# Mutating a minibinder against a Bacteroidota short-chain dehydrogenase

The target was a short-chain dehydrogenase from Bacteroidota, or possibly one domain of it: MDAASIEKFLATNTKKAGTINIHFKDRATVTGIFINTRDYDELKAKNFWRVVHTKNLERWKQTKDINLSRLFSGSGFTRLSAAAQ

The starting design was a 92-residue minibinder: GISLSSVSMKELRKLAKSVVKNGDEKAADKLIKILEELGGKKFSKSYKKKLRKALKKILKQIDIDEAFSKLSAKEAVDIIFITLRSYIEQNQ

Structure prediction before any mutation:
């Protein structure tokens, strides 16, 4: 997905769903939140995104430790969906 | 040695993996030299020690084989530079 499409999805869906499913062609779906860090705009300009997996979400909320995040290329995303029930 | 203008993605991935997997300080120093060329500044010896530790941490956040699979070496160095700088600024 391109950065504009990813950003549009995040603007529309993050407030409601909280967590997002990230789908890839060649690997398992990643479920988590997209985080806004100091490098957000520079990474977004290159279509790179920081994501905190749901299993690390509480620790992230408590510590804001960036080591709990992973960095992904948006060019590898096939689609995004709200983490449904 | 390896420079910003001559580094291949194959070489860059090998260096990054050696830093993550083996704590390879020689590989880290080669990456730091490329980053000095990108930033146009030489780093002090004490600052390089901090950079080696930060490099291992930021490279662990990246799936190097997937995230860099469609990048040129220069684009990948840009991502490493952006994330490394941000990490150090947040931990000052």
């Amino acid at each position: 997905m391109d950065a504009a499409s990813i950003e549009k999805f995040l603007a529309t869906n993050t407030k409601k769903a909280g967590t997002i499913n990230i789908h890839f062609k060649d690997r398992a779906t990643v479920t988590g939140i997209f985080i806004n860090t100091r490098d957000y705009d520079e990474l977004k300009a290159k279509n790179f995104w920081r994501v905190v997996h749901t299993k690390n979400l509480e620790r992230w909320k408590q510590t804001k430790d960036i080591n709990l995040s992973r960095l992904f290329s948006g060019s590898g995303f096939t689609r995004l969906s709200a983490a449904a029930q | 040695g390896i420079s910003l203008s001559s580094v291949s993605m194959k070489e860059l991935r090998k260096l990054a993996k050696s830093v993550v997997k083996n704590g390879d300080e020689k590989a880290a120093d080669k990456l730091i030299k490329i980053l000095e060329e990108l930033g146009g500044k030489k780093f002090s010896k004490s600052y390089k020690k901090k950079l080696r530790k930060a490099l291992k941490k930021i490279l662990k956040q990246i799936d190097i084989d997937e995230a860099f699979s469609k990048l040129s070496a220069k684009e990948a160095v840009d991502i490493i530079f952006i994330t490394l700088r941000s990490y150090i600024e947040q931990n000052q």

The site combined hydrophobic and charged surfaces. Target strand residues Phe48 and Leu71 met nonpolar binder side chains, and target Leu71 also formed a backbone hydrogen bond with binder Gln61. Target Arg27 paired with binder Asp63 and Glu66, while the binder's fifth helix lay along target Asp39, Glu42, Leu43 and Lys46.

All structures and binding outcomes described here were computed, and none was measured. Each trial made one mutation in the parent, the best design up to that point.

## Trial 1: Tyr87Lys

Against the parent, Tyr87Lys was predicted to give a poorer binder. The tyrosine, in helix 5, had rested on target Ile66, whereas lysine only grazed target Asn67. Binder Thr83 also lost touch with target Leu43. Either the reduced packing or the new positive charge could have been responsible, and tyrosine was retained.

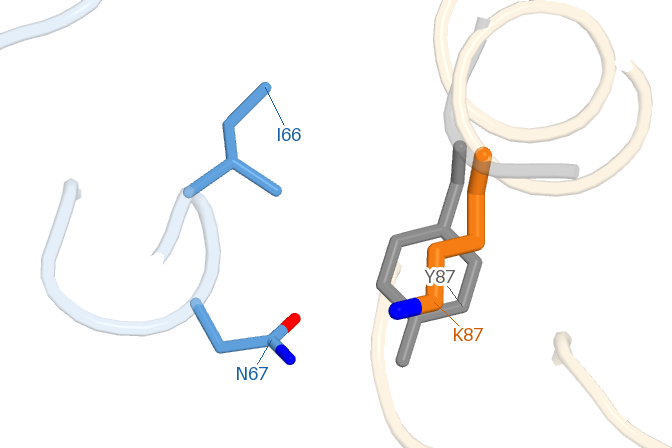
Tyr87Lys beside target Ile66 and Asn67, with the old side chain in gray, the new one in orange and target residues in blue. Throughout, dashed lines are the polar contacts of just the one model drawn; a bond that most other predictions lack is treated as absent in the text.

## Trial 2: Arg85Tyr

The Arg85Tyr variant was modeled as binding about as well as the parent. Arginine in helix 5 had formed a salt bridge with target Glu42, and tyrosine made no lasting contact. The ion pair therefore seemed dispensable, as those exposed to water often are. The parent stayed unchanged.

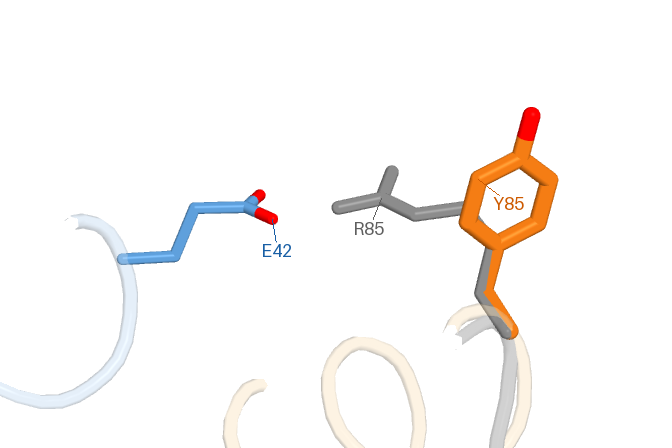
Arg85Tyr with target Glu42.

## Trial 3: Lys60Ser

If tested, Lys60Ser would be expected to come out ahead of the parent. The lysine, in helix 3, had no steady partner, but serine formed a backbone hydrogen bond to target Arg70. Removing a positive charge near that arginine may have eased the approach.

Other contacts shifted too. Binder Ile82 reached target Asp39, binder Gln90 bonded to target Asp65, and binder Tyr87 moved from target Ile66 to Asn67, while binder Gln61 released target Arg50. The variant became the parent.

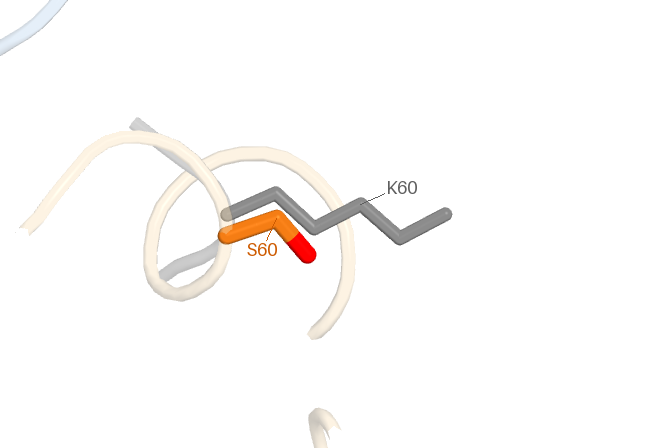
Lys60Ser, with no target residue close enough to be drawn.

## Trial 4: Ser46Lys

Carrying Ser46Lys, the binder was predicted to be no different from the parent. Neither side chain at this helix 3 position engaged the target consistently, which probably left the added charge little to act on. The mutation was not kept.

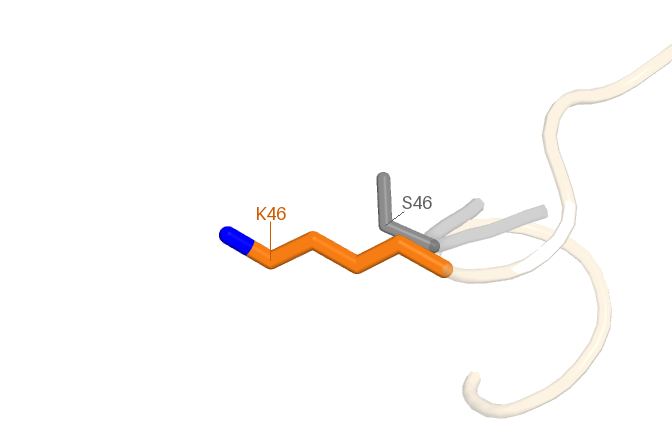
Ser46Lys on the binder, with no target residue in drawing range.

## Trial 5: Phe68Tyr

Computed binding was severely impaired by Phe68Tyr. Phenylalanine in helix 4 had lain against target Phe48, whereas tyrosine held no stable contact with the target. A hydroxyl is costly to bury without a partner, so it may have unsettled the hydrophobic packing that positioned the binder. Phenylalanine stayed.

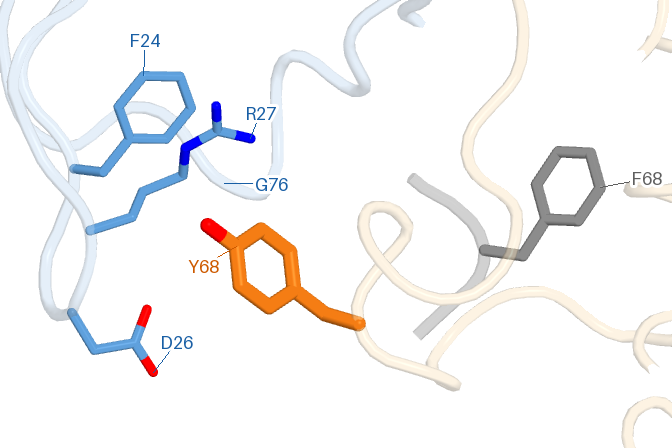
Phe68Tyr, with the old binder laid onto the new pose, and target Phe24, Asp26, Arg27 and Gly76.

## Trial 6: Tyr87Arg

Predicted affinity fell after Tyr87Arg. Arginine replaced the ring's packing against target Asn67 with a hydrogen bond, while binder Gln61 gave up its own bond to that residue for one to the backbone of target Ser69. Together with the lysine result, this suggested that a long, positive side chain suited position 87 poorly. The mutation was discarded.

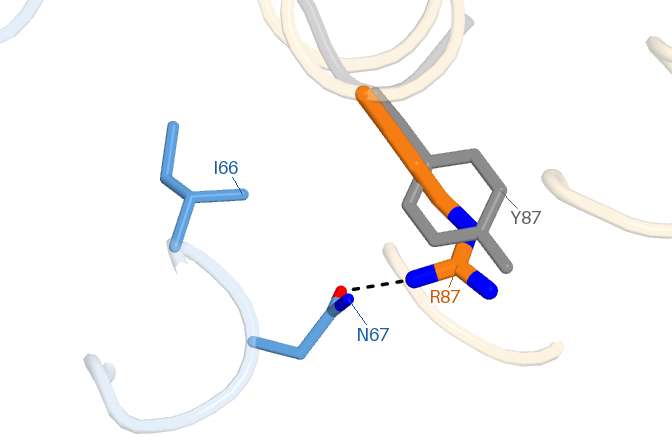
Tyr87Arg with target Ile66 and Asn67.

## Trial 7: Arg85Val

Arg85Val was predicted to leave the binder weaker than the parent. The salt bridge to target Glu42 disappeared, but tyrosine had lost it without penalty. A likelier cause was that β-branched valine fits helices poorly. Consistent with a disturbed helix 5, binder Ile82 left target Asp39, and binder Gln90 lost its hydrogen bonds to target Asp65 and Ile66. Arginine was retained.

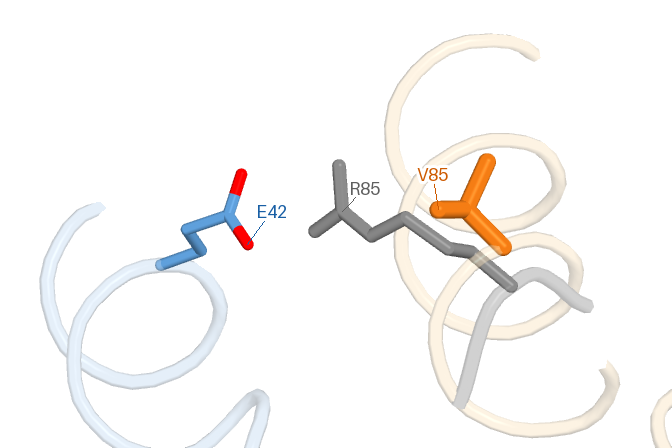
Arg85Val with target Glu42.

## Trial 8: Asp63Thr

The Asp63Thr variant was modeled as binding far worse than the parent. This loop aspartate had formed a salt bridge with target Arg27, and threonine instead leaned on target Phe72. A small packing contact apparently could not replace the charge pairing, and the mutation was dropped.

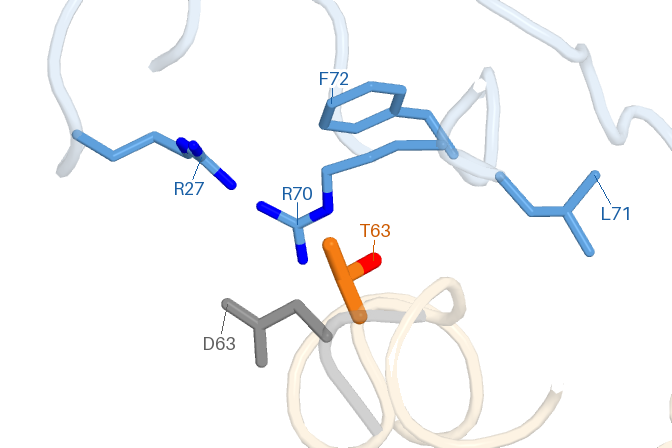
Asp63Thr with target Arg27, Arg70, Leu71 and Phe72.

## Trial 9: Glu66Trp

In a binding test, Glu66Trp would be expected to fall behind the parent. Glutamate in helix 4 had also paired with target Arg27. Tryptophan spread across target Phe24, Arg27, Phe72, Ser73 and Gly76 and hydrogen-bonded to Asp26, while helix 5 lost contacts with target Asp39 and Asn67. The broader local footprint seemingly did not repay the missing salt bridge and these more distant losses. Glutamate stayed.

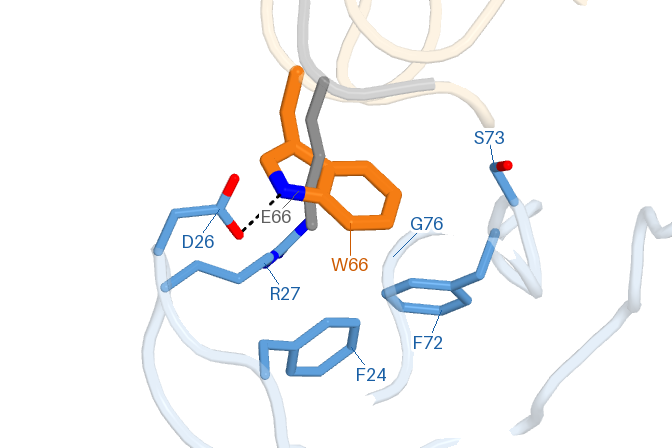
Glu66Trp with target Phe24, Asp26, Arg27, Phe72, Ser73 and Gly76.

## Trial 10: Gln61Asn

With Gln61Asn, the binder was predicted to be stronger than the parent. This helix 3 residue kept its backbone bond to target Leu71, and its hydrogen bond to target Asn67 now went to that residue's backbone. Binder Gln90 also settled against target Asp65. Shorter by one methylene, asparagine may have placed its amide with less loss of flexibility. The variant, still carrying Ser60, became the parent.

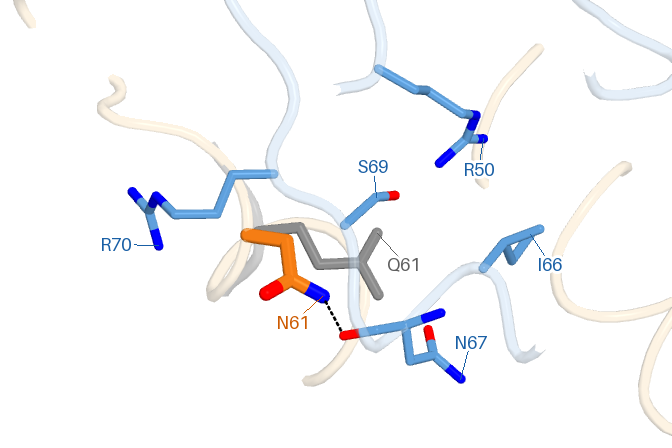
Gln61Asn with target Arg50, Ile66, Asn67, Ser69 and Arg70.

## Trial 11: Ala67Ile

Modeled binding was greatly impaired in the Ala67Ile variant. Both residues, in helix 4, touched target Phe48, so the contacts alone did not explain the loss. The space may have fitted only a methyl group, leaving isoleucine to wedge the surfaces apart. Alanine was retained.

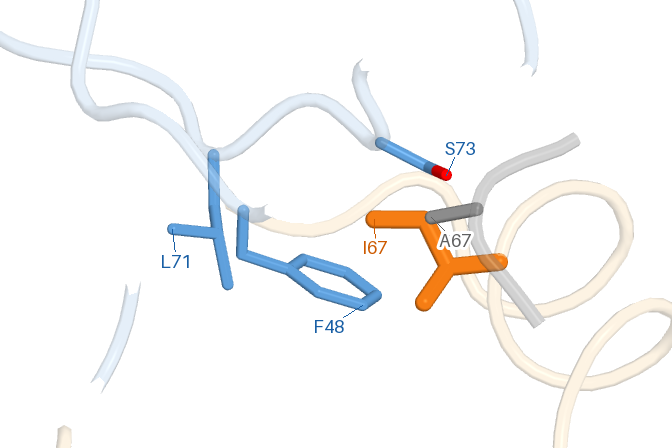
Ala67Ile with target Phe48, Leu71 and Ser73.

## Trial 12: Ser86Ala

Computed affinity was essentially unchanged after Ser86Ala. Serine in helix 5 had hydrogen-bonded to target Asp39, and alanine instead sat against target Arg38 and Asp39. That packing, perhaps helped by alanine's preference for helices, may have offset the lost bond. The mutation was not carried forward.

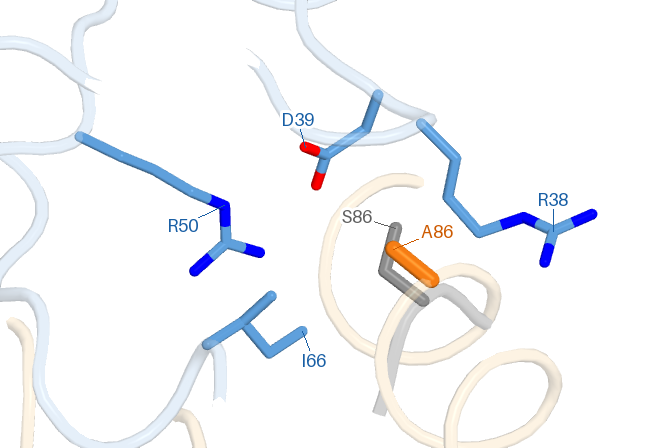
Ser86Ala with target Arg38, Asp39, Arg50 and Ile66.

## Trial 13: Ser46Lys

Against the parent that now carried Asn61, Ser46Lys was again predicted to leave binding about the same. Binder position 46 still had no steady contact with the target, before or after mutation, and serine remained.

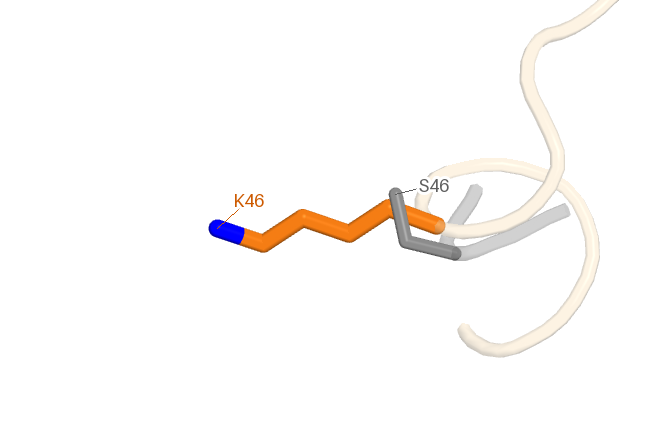
Ser46Lys on the binder, with no target residue near enough to appear.

## Trial 14: Asp63Tyr

The Asp63Tyr variant was computed to bind worse than the parent. Tyrosine hydrogen-bonded to target Arg27 and lay against Arg27, Arg70 and Phe72, but could not form the salt bridge. With threonine also unfavorable, negative charge seemed to be what this loop position supplied. Aspartate was kept.

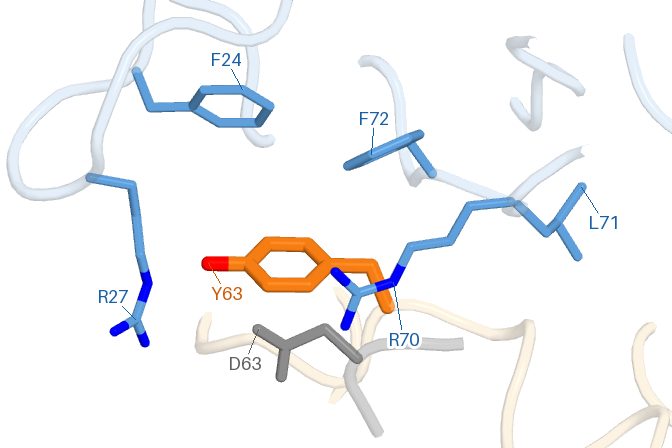
Asp63Tyr with target Phe24, Arg27, Arg70, Leu71 and Phe72.

## Trial 15: Tyr87Asn

If tested, Tyr87Asn would be expected to finish level with the parent. Asparagine exchanged packing against target Asn67 for a hydrogen bond, and binder Thr83 reached target Leu71. The ring thus appeared replaceable, pointing to charge or length as the drawback of lysine and arginine. The parent was retained.

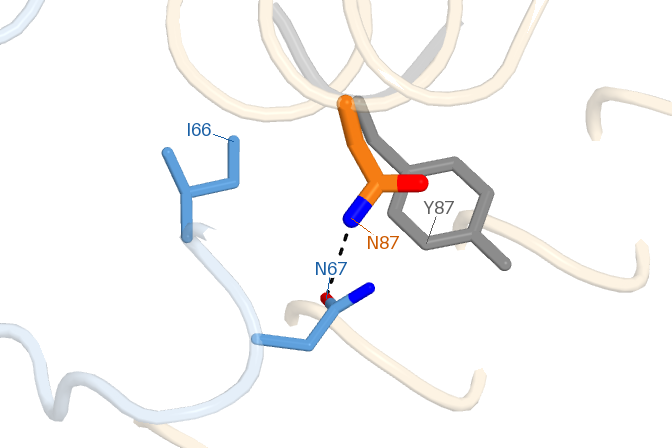
Tyr87Asn with target Ile66 and Asn67.

## Trial 16: Ser8Thr

Carrying Ser8Thr, the binder was predicted to match the parent. This conservative mutation added a methyl group in a loop, at a position where neither residue held on to the target. It was not adopted.

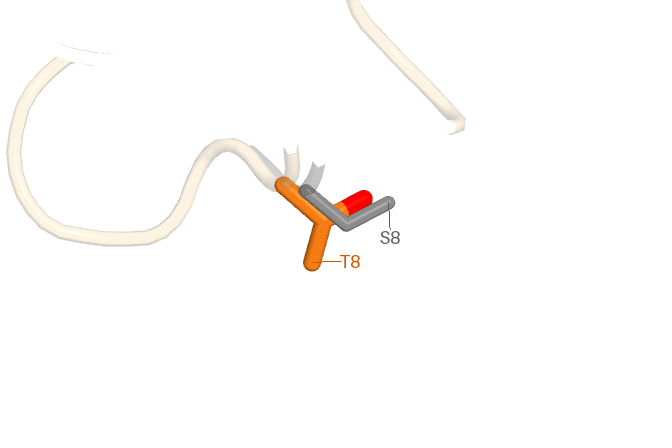
Ser8Thr, with no target residue close enough to be shown.

## Trial 17: Asn61Phe

Predicted binding was impaired by Asn61Phe. The backbone bond to target Leu71 survived, but the ring could only rest on target Asn67, where asparagine had hydrogen-bonded to the backbone. The position appeared to reward a compact polar group over hydrophobic bulk, and asparagine stayed.

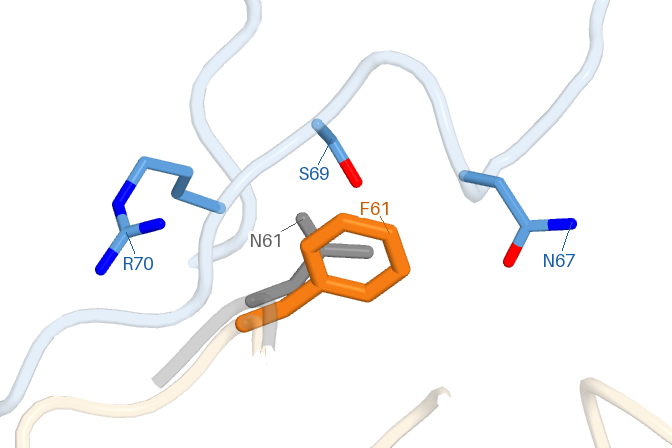
Asn61Phe with target Asn67, Ser69 and Arg70.

## The final design

The best design combined Lys60Ser and Gln61Asn. It was predicted to bind far better than the starting design, and its interface was modeled with confidence.

Its sequence was: GISLSSVSMKELRKLAKSVVKNGDEKAADKLIKILEELGGKKFSKSYKKKLRKALKKILSNIDIDEAFSKLSAKEAVDIIFITLRSYIEQNQ

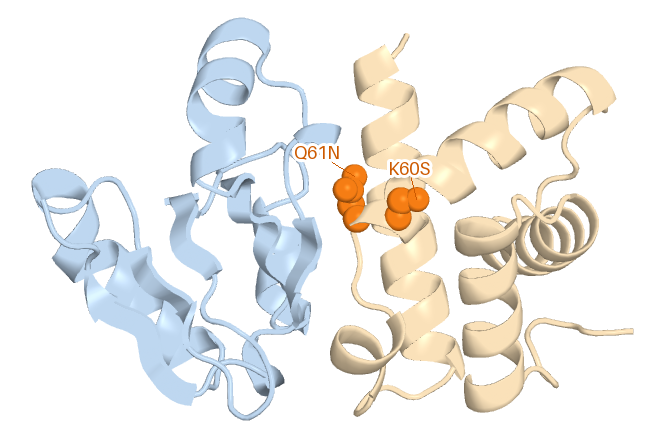
The final complex, with the target in pale blue, the binder in pale orange and the side chains from Lys60Ser and Gln61Asn as orange spheres.

## What the target wants from a binder

The predictions favored a close hydrophobic fit around target Phe48, with a small alanine at binder position 67 and phenylalanine at 68. Binder Leu71 and Ile79 also covered that ring, binder Ile62 met target Leu71, and binder Asp78 and Ile82 engaged target Lys46, although none of these supporting residues was varied.

On the polar side, they favored acidic residues near target Arg27, above all binder Asp63. Binder Glu66 was preferred to tryptophan, though its salt bridge was not among the final contacts. Serine at 60 and asparagine at 61 best served the backbone hydrogen bonding along target Asn67, Arg70 and Leu71. Helix 5 was more tolerant, accepting tyrosine at 85, alanine at 86 or asparagine at 87.

The predictions argued most strongly against isoleucine's bulk at 67, an added hydroxyl at 68 and threonine at 63. They also disfavored long cations at 87, valine at 85, and aromatic rings at 61, 63 or 66, where added packing came at the expense of a well-placed hydrogen bond or salt bridge.